# Refining a minibinder against a GreA/GreB family elongation factor

The target is a GreA/GreB family elongation factor from an unclassified Halomonas, possibly just one domain of it. Every structure here, and every statement about binding, comes from computer prediction rather than measurement.

Target sequence: MEKIEELAAGAGGDPSVASIDRMIRIVDLSTGERRTYTLTEPGKANPRRGLVSIFSPLGAALLSSKVGEVVKVVMMGFEKEVRIIEVQ

Starting design, 63 residues: SEIDEAERLLREARKTLSPRLVRDIRRAIREARRQGRPTPSLFGAIKFLRISLEAEREARAAQ

In silico complex, binder last:
């Protein structure tokens, strides 16, 4: 059961794809700021620990993306572009 | 509607999802119904469901 969810999130053995329970490192392309998140089920979300719900705007935007990919996110009413630089 | 789409996608995908994720998706659907409009959580759930179903189709095609 849980393996199907990982496959659905693009984790089917590809280490470069952002998926549930993986740590994702990004860089904000406008500021150069780097941030690290872990994609989680909504019930495990904890912003203070960097645990971002896959149903949140940020989490959904990162889900299934690959290292090197540029993703558009909307935060605080502004569109930002971030690049995926690492997935663990 | 987006709510109807989420319910349709969930019905198709639920057999391959953990019970916890199914409950979380149902919660997102209920929230949107309660607010009378699509919510960010609903759109996130729809995206996750579509990815899940596409991955399942690809896995079957590779067999």

The binder meets the target mainly through its second and third helices. On helix 2, Arg20 forms a salt bridge with target Glu41, Asp24 lies near that same glutamate and against target Pro42, and Ile25 rests on target Phe55.

On helix 3, Ala45 also meets target Phe55, while Phe48 lies across the target's loop residues Ile54, Phe55 and Leu63. Lys47 hydrogen-bonds to the backbone of target Ala60. Ile51 contacts target Leu63 and Ser64, Pro40 meets target Pro57, and Ala55 meets target Ala8.

Each mutant is made from, and compared with, the parent sequence, meaning the best design so far. All swaps are in the binder.

## 1. R20S

Arg20, on helix 2, pairs its positive charge with target Glu41. With serine there, predicted affinity is about the same. Ser20 hydrogen-bonds to the same glutamate, which suggests that a small neutral donor can stand in for the salt bridge. The parent sequence is kept.

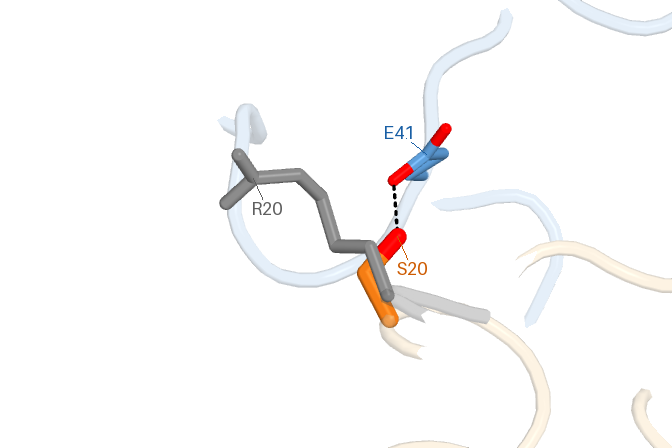
R20S beside target Glu41, with the old side chain in gray, the new one in orange and the target in blue. These views use one predicted model apiece and draw its polar contacts as dashes; the text follows the consensus of the predictions, so the two can differ.

## 2. I25V and A45M

Ile25 and Ala45 reach target Phe55 from different helices. Shortening the first and lengthening the second is predicted to weaken binding. The mutant has no reliable placement on the target. Methionine may crowd the ring, but the two swaps cannot be judged separately.

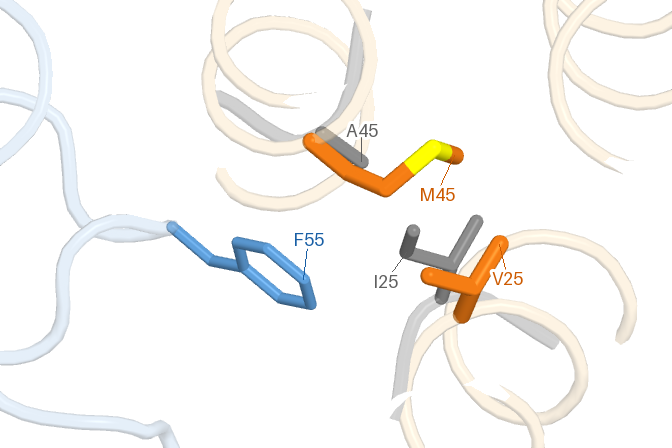
A45M and I25V around target Phe55.

## 3. L21W and F48L

Leu21, on helix 2, only grazes target Glu41, whereas Phe48 covers target Ile54, Phe55 and Leu63. Predicted affinity is lower, and the binding mode is uncertain. Leucine may cover that hydrophobic patch less well than a flat ring, or tryptophan may be too bulky at position 21.

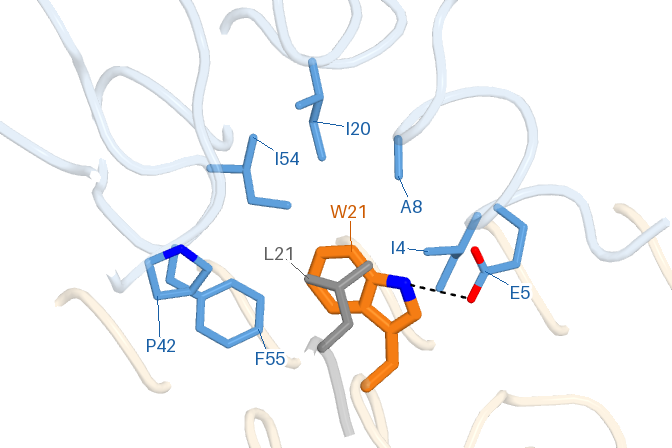
L21W with target residues including Ile20, Pro42, Ile54 and Phe55.

## 4. L17A and K47Y

Leu17 is a loop residue with no lasting target contact, while Lys47 hydrogen-bonds to the backbone of target Ala60. The pair is predicted to weaken binding and yields no dependable complex. Lysine's flexible, amine-tipped chain suits backbone carbonyls, and a rigid tyrosine probably cannot copy that reach, though L17A may also contribute.

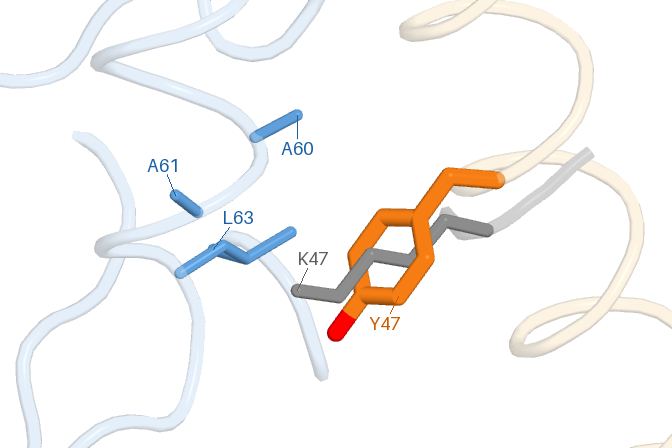
K47Y near target Ala60, Ala61 and Leu63.

## 5. S18D, L21I, P40E and I51A

Ser18, in a loop, makes no steady contact, and Leu21 brushes target Glu41. Pro40 rests on target Pro57, and Ile51 on target Leu63 and Ser64. Predicted affinity is much lower, with no clear docking position. Alanine may leave target Leu63 poorly covered, and the added acids may be unwelcome near target Glu41.

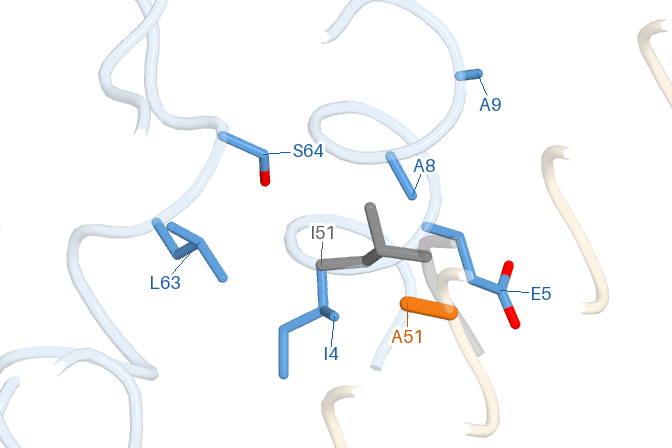
I51A with target residues including Ala8, Leu63 and Ser64.

## 6. T16N, D24V, K47L and A55M

Thr16, on helix 1, lightly touches target Met1 and Glu5. Asp24 sits by target Glu41 and Pro42, Lys47 bonds to target Ala60, and Ala55 meets target Ala8. This mutant has lower predicted affinity and no trustworthy pose. Leucine's side chain cannot donate a hydrogen bond, which might outweigh any relief from removing Asp24's charge.

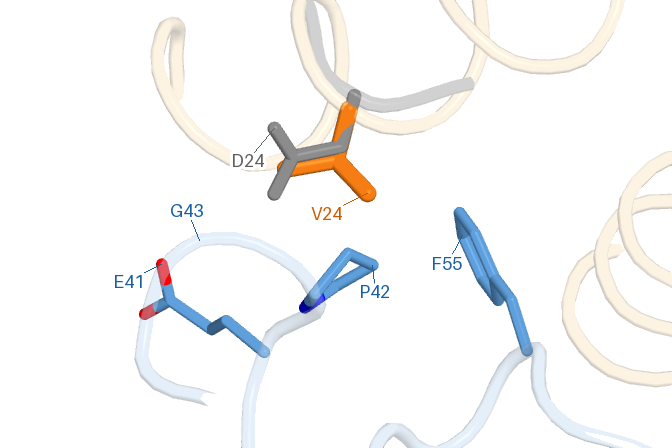
D24V, overlaid on the parent's pose, near target Glu41, Pro42 and Phe55.

## 7. R20S, R34E, I51V and A55Q

Arg20 makes the salt bridge to target Glu41, and Arg34, also on helix 2, has no regular partner on the target. Ile51 lies on target Leu63 and Ser64, and Ala55 on target Ala8. Together the swaps are predicted to strengthen binding, and this mutant becomes the parent sequence.

The binder shifts. Ser20 hydrogen-bonds to target Glu41, Val51 rests on target Ser64, and neither Glu34 nor Gln55 holds a steady contact. Asp24 now reaches target Phe55 as well. Since R20S alone was neutral, the gain probably involves the other swaps, perhaps by letting the helices settle differently.

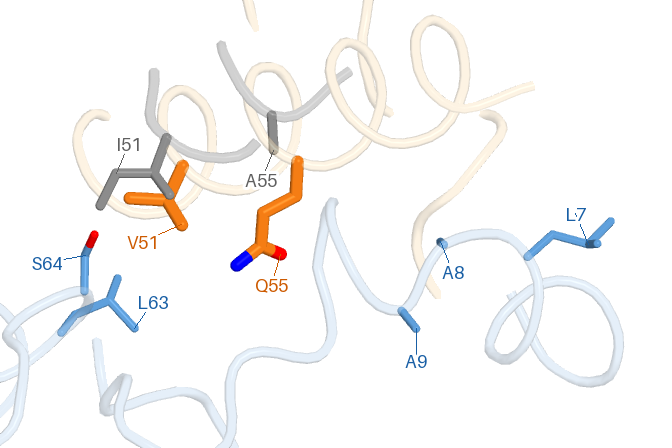
I51V and A55Q with target residues including Ala8, Leu63 and Ser64.

## 8. K47A and A59G

In the new parent sequence, Lys47 lies against target Ala60 and Leu63 and hydrogen-bonds to the backbone of both. Ala59, farther along helix 3, has no steady contact. Predicted affinity is far lower, and no convincing complex emerges. Losing the lysine's bonds and packing is the likelier cause, although glycine can also loosen a helix.

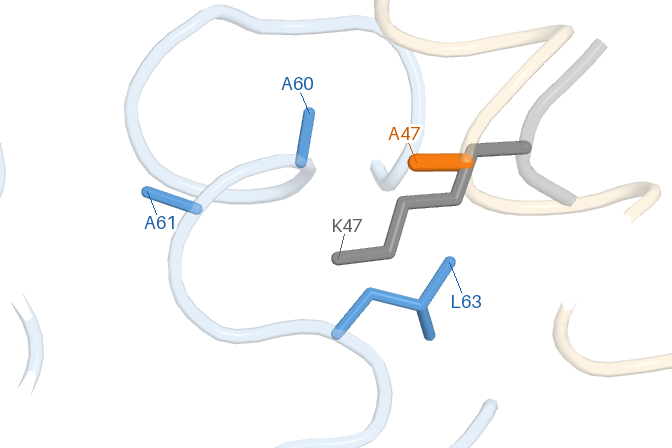
K47A beside target Ala60, Ala61 and Leu63.

## 9. D24E, A45V, K47E and F48V

Asp24 touches target Pro42 and Phe55, close to target Glu41. Ala45 meets target Phe55, Lys47 holds the target backbone, and Phe48 spans the hydrophobic patch. These swaps are predicted to weaken binding greatly, leaving the pose unresolved. Glutamate at 47 would offer negative charge to carbonyl oxygens, and valine at 48 covers little surface, so several causes are plausible.

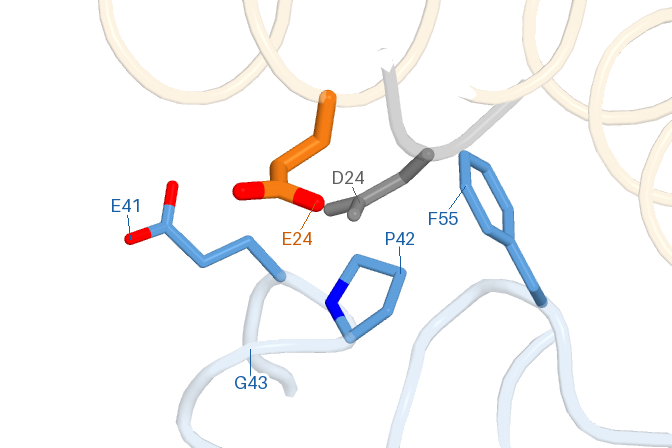
D24E near target Glu41, Pro42, Gly43 and Phe55.

## 10. S41D

The binder's Ser41, early in helix 3, just skims target Phe55. With aspartate, predicted affinity is higher, and the swap joins the parent sequence. Asp41 touches the ring just as lightly, so the contacts do not explain the gain. Aspartate often stabilizes the first turn of a helix, which is one possibility here.

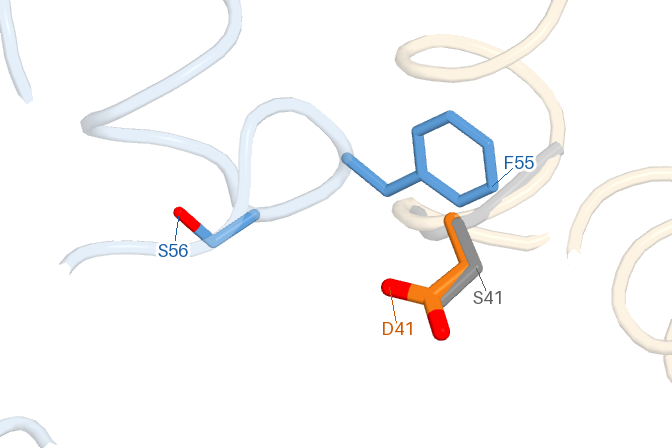
S41D next to target Phe55 and Ser56.

## 11. I25F

Ile25 rests against target Phe55, and this swap gives it an aromatic ring of its own. The change is predicted to weaken binding sharply, and the binder finds no well-defined position. Aromatic rings can pack favorably together, but there may be no room here for a larger side chain.

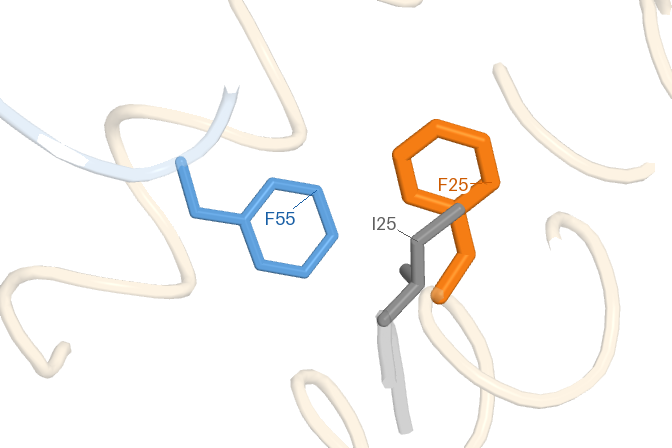
I25F beside target Phe55.

## 12. S20R, D24V, D41V and K47I

Ser20 hydrogen-bonds to target Glu41, Asp24 contacts target Pro42 and Phe55, and Asp41 skims target Phe55. Lys47 bonds to the backbone of target Ala60 and Leu63. Predicted affinity is much lower, with no reliable pose. Arginine at 20 was tolerated in the starting design, so suspicion falls more on the branched hydrophobic replacements, which remove both the lysine's amine and the helpful Asp41.

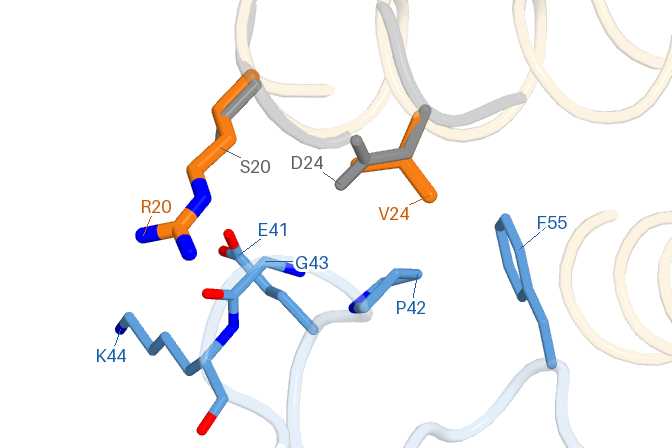
D24V and S20R, overlaid on the parent's pose, near target Glu41, Pro42, Lys44 and Phe55.

## 13. I25A, D41V, G44A and A45L

All these positions border target Phe55. Ile25 and Ala45 press on it, Asp41 brushes it, and Gly44 lightly touches it along with target Ile54 and Ala60. The mutant is predicted to weaken binding severely, and its placement is uncertain. Added bulk at 44 and 45 may hold helix 3 away from the target, though the other swaps could share responsibility.

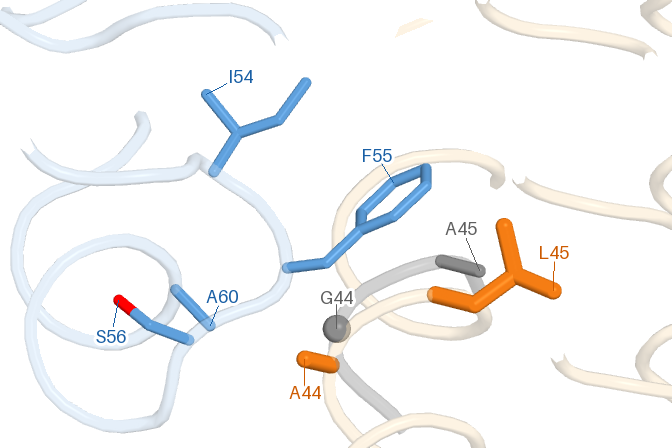
G44A and A45L facing target Ile54, Phe55, Ser56 and Ala60.

## 14. I25N

Ile25, lying on target Phe55, is exchanged for a polar residue of similar size. Predicted affinity is far lower, and there is no dependable pose to inspect. Asparagine is a poor helix former, and its amide may lack a partner beside the ring. The result need not extend to other polar residues.

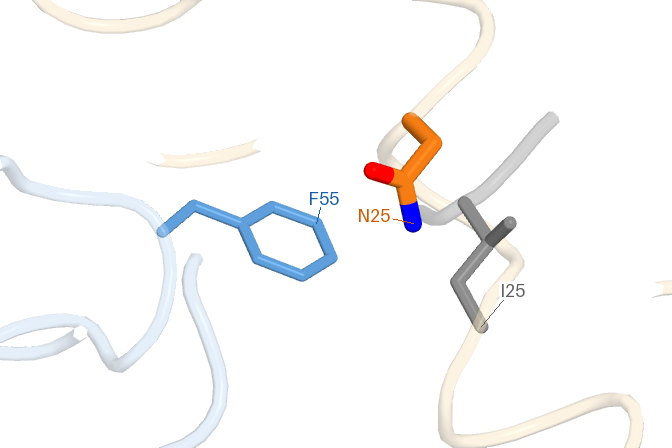
I25N beside target Phe55.

## 15. T16H and S52A

Neither Thr16 on helix 1 nor Ser52 on helix 3 keeps a steady target contact in the parent sequence. Swapping both is predicted to weaken binding. The pose shifts, with His16 resting on target Ile4 and Ala52 grazing target Leu7, while Lys47 loses its hydrogen bond to target Leu63. The new peripheral contacts may come at the expense of a more valuable central one.

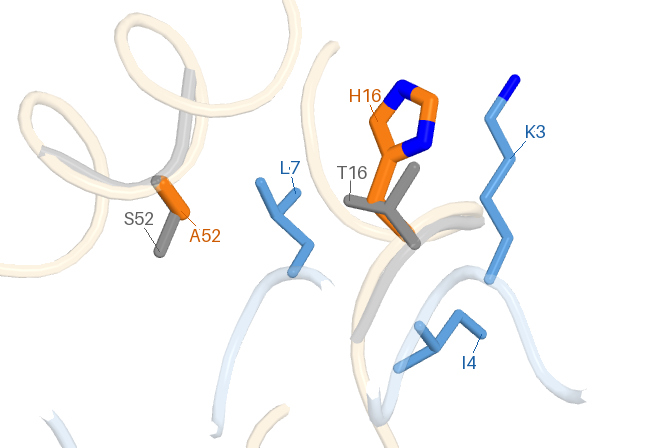
T16H and S52A near target Lys3, Ile4 and Leu7, with the parent overlaid on the mutant's pose.

## 16. L21N and P40A

By now Leu21 lies against target Glu41, and Pro40 only brushes target Phe55. The double swap leaves predicted affinity much lower and the binding mode undefined. Asparagine gives up leucine's hydrophobic surface, and removing the proline may alter the start of helix 3. Either could matter.

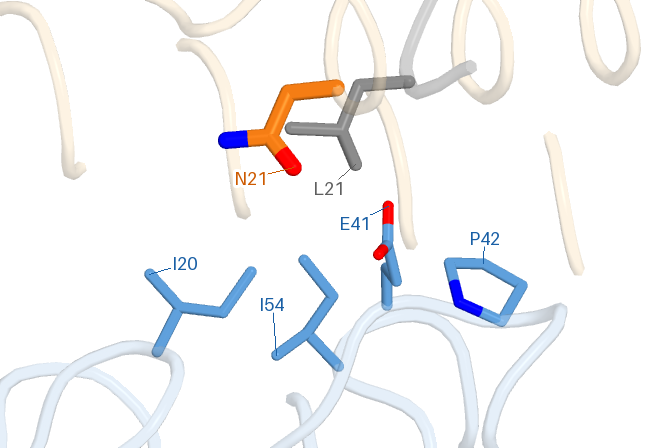
L21N among target Ile20, Glu41, Pro42 and Ile54.

## 17. A45Y and V51Y

Ala45 sits against target Phe55, and Val51 against target Leu63. Tyrosine at both positions is predicted to weaken binding greatly, and no credible complex results. Both original side chains are compact and already in contact, so large rings probably push the surfaces apart.

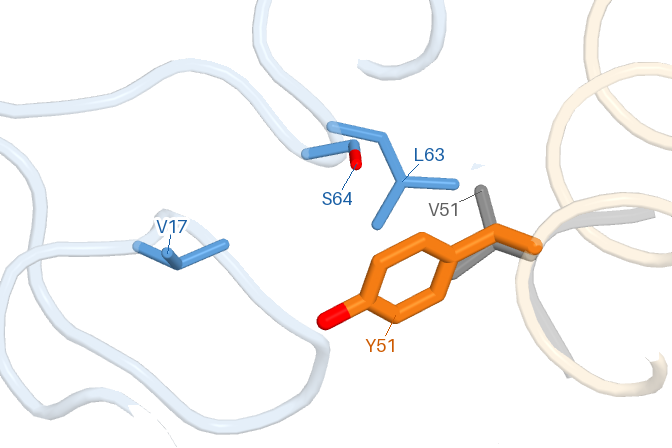
V51Y, overlaid on the parent's pose, near target Val17, Leu63 and Ser64.

## 18. S18H, L21A, G44D and F48N

Ser18 grazes target Glu41, and Leu21 leans on it. Gly44 skims target Ile54, Phe55 and Ala60, while Phe48 covers target Ile54, Phe55 and Leu63. Predicted affinity is far lower, without a settled pose. A likely reason is that aspartate and asparagine bring polar groups against a hydrophobic patch, where little repays their loss of water.

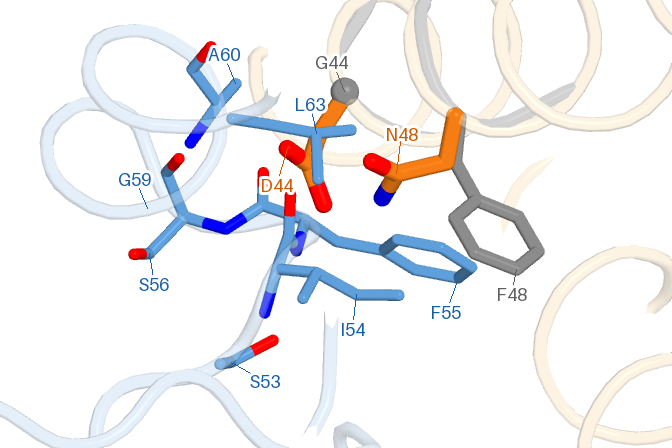
F48N and G44D, overlaid on the parent's pose, facing target residues including Ile54, Phe55, Ala60 and Leu63.

## 19. D24S and I25S

Asp24 contacts target Pro42 and Phe55 while holding its negative charge near target Glu41. Its neighbor Ile25 rests on target Phe55. Serine at both is predicted to strengthen binding substantially, and this mutant becomes the parent sequence.

Ser24 keeps the contacts with target Pro42 and Phe55 without the like-charge pairing. Ser25 only grazes the ring, and the binder's Ala28 now rests on it. Relief of repulsion and a closer approach by helix 2 are plausible reasons. Neither serine was tried alone, and earlier mutants that removed the charge at 24 or shortened 25 fared poorly alongside other swaps, so the credit belongs to the pair.

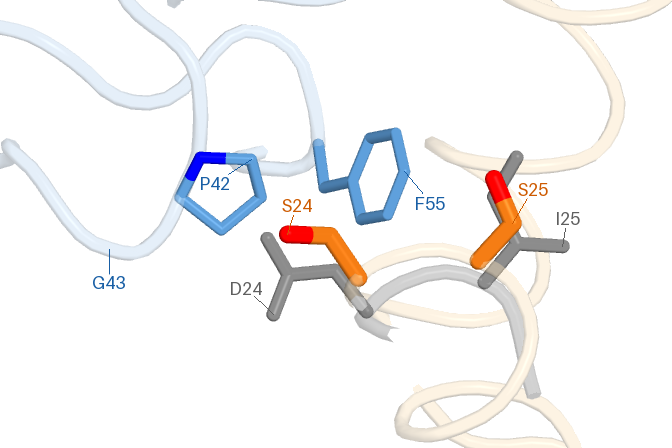
D24S and I25S near target Pro42, Gly43 and Phe55.

## The final design

Mutant 19 is the best design overall, with a confidently modelled interface and much higher predicted affinity than the start. It carries R20S, D24S, I25S, R34E, S41D, I51V and A55Q.

Final sequence: SEIDEAERLLREARKTLSPSLVRSSRRAIREAREQGRPTPDLFGAIKFLRVSLEQEREARAAQ

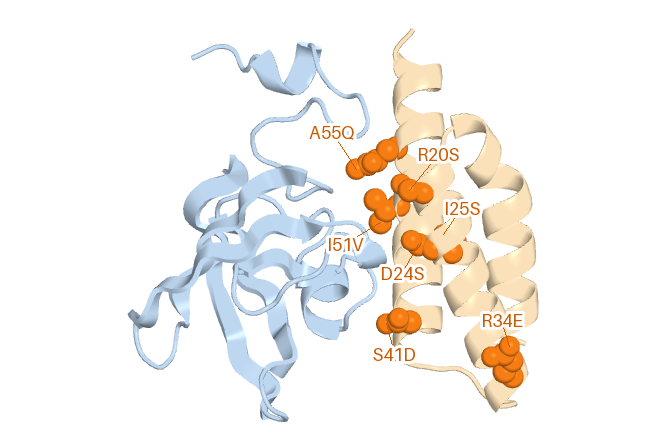
The final complex, with the target in pale blue, the binder in pale orange and the side chains that differ from the start as orange spheres.

## What this target wants from a binder

The predictions favor an aromatic side chain over the target's Ile54, Phe55 and Leu63, supplied by binder Phe48. Beside it they favor Lys47, whose amine bonds to the backbone of target Ala60 and Leu63. Every mutant replacing either has lower predicted affinity, although each also carries other swaps.

Around target Phe55, the predictions favor small binder residues: Ser24 and Ser25 together, with Ala28, Gly44 and Ala45. Near target Glu41, they favor a hydrogen-bond donor at binder position 20, either serine or arginine, and a leucine at 21 that also reaches target Ile20. Compact, hydrophobic Val51 suits target Leu63 and Ser64, and aspartate is preferred to serine at binder position 41 despite making little contact.

The clearest things to avoid are phenylalanine or asparagine at binder position 25, each tested alone. On evidence from combined swaps, the predictions also disfavor added bulk at 44, 45 or 51, an acid at 24 facing target Glu41, and peripheral contacts that cost Lys47 part of its hold on the target backbone.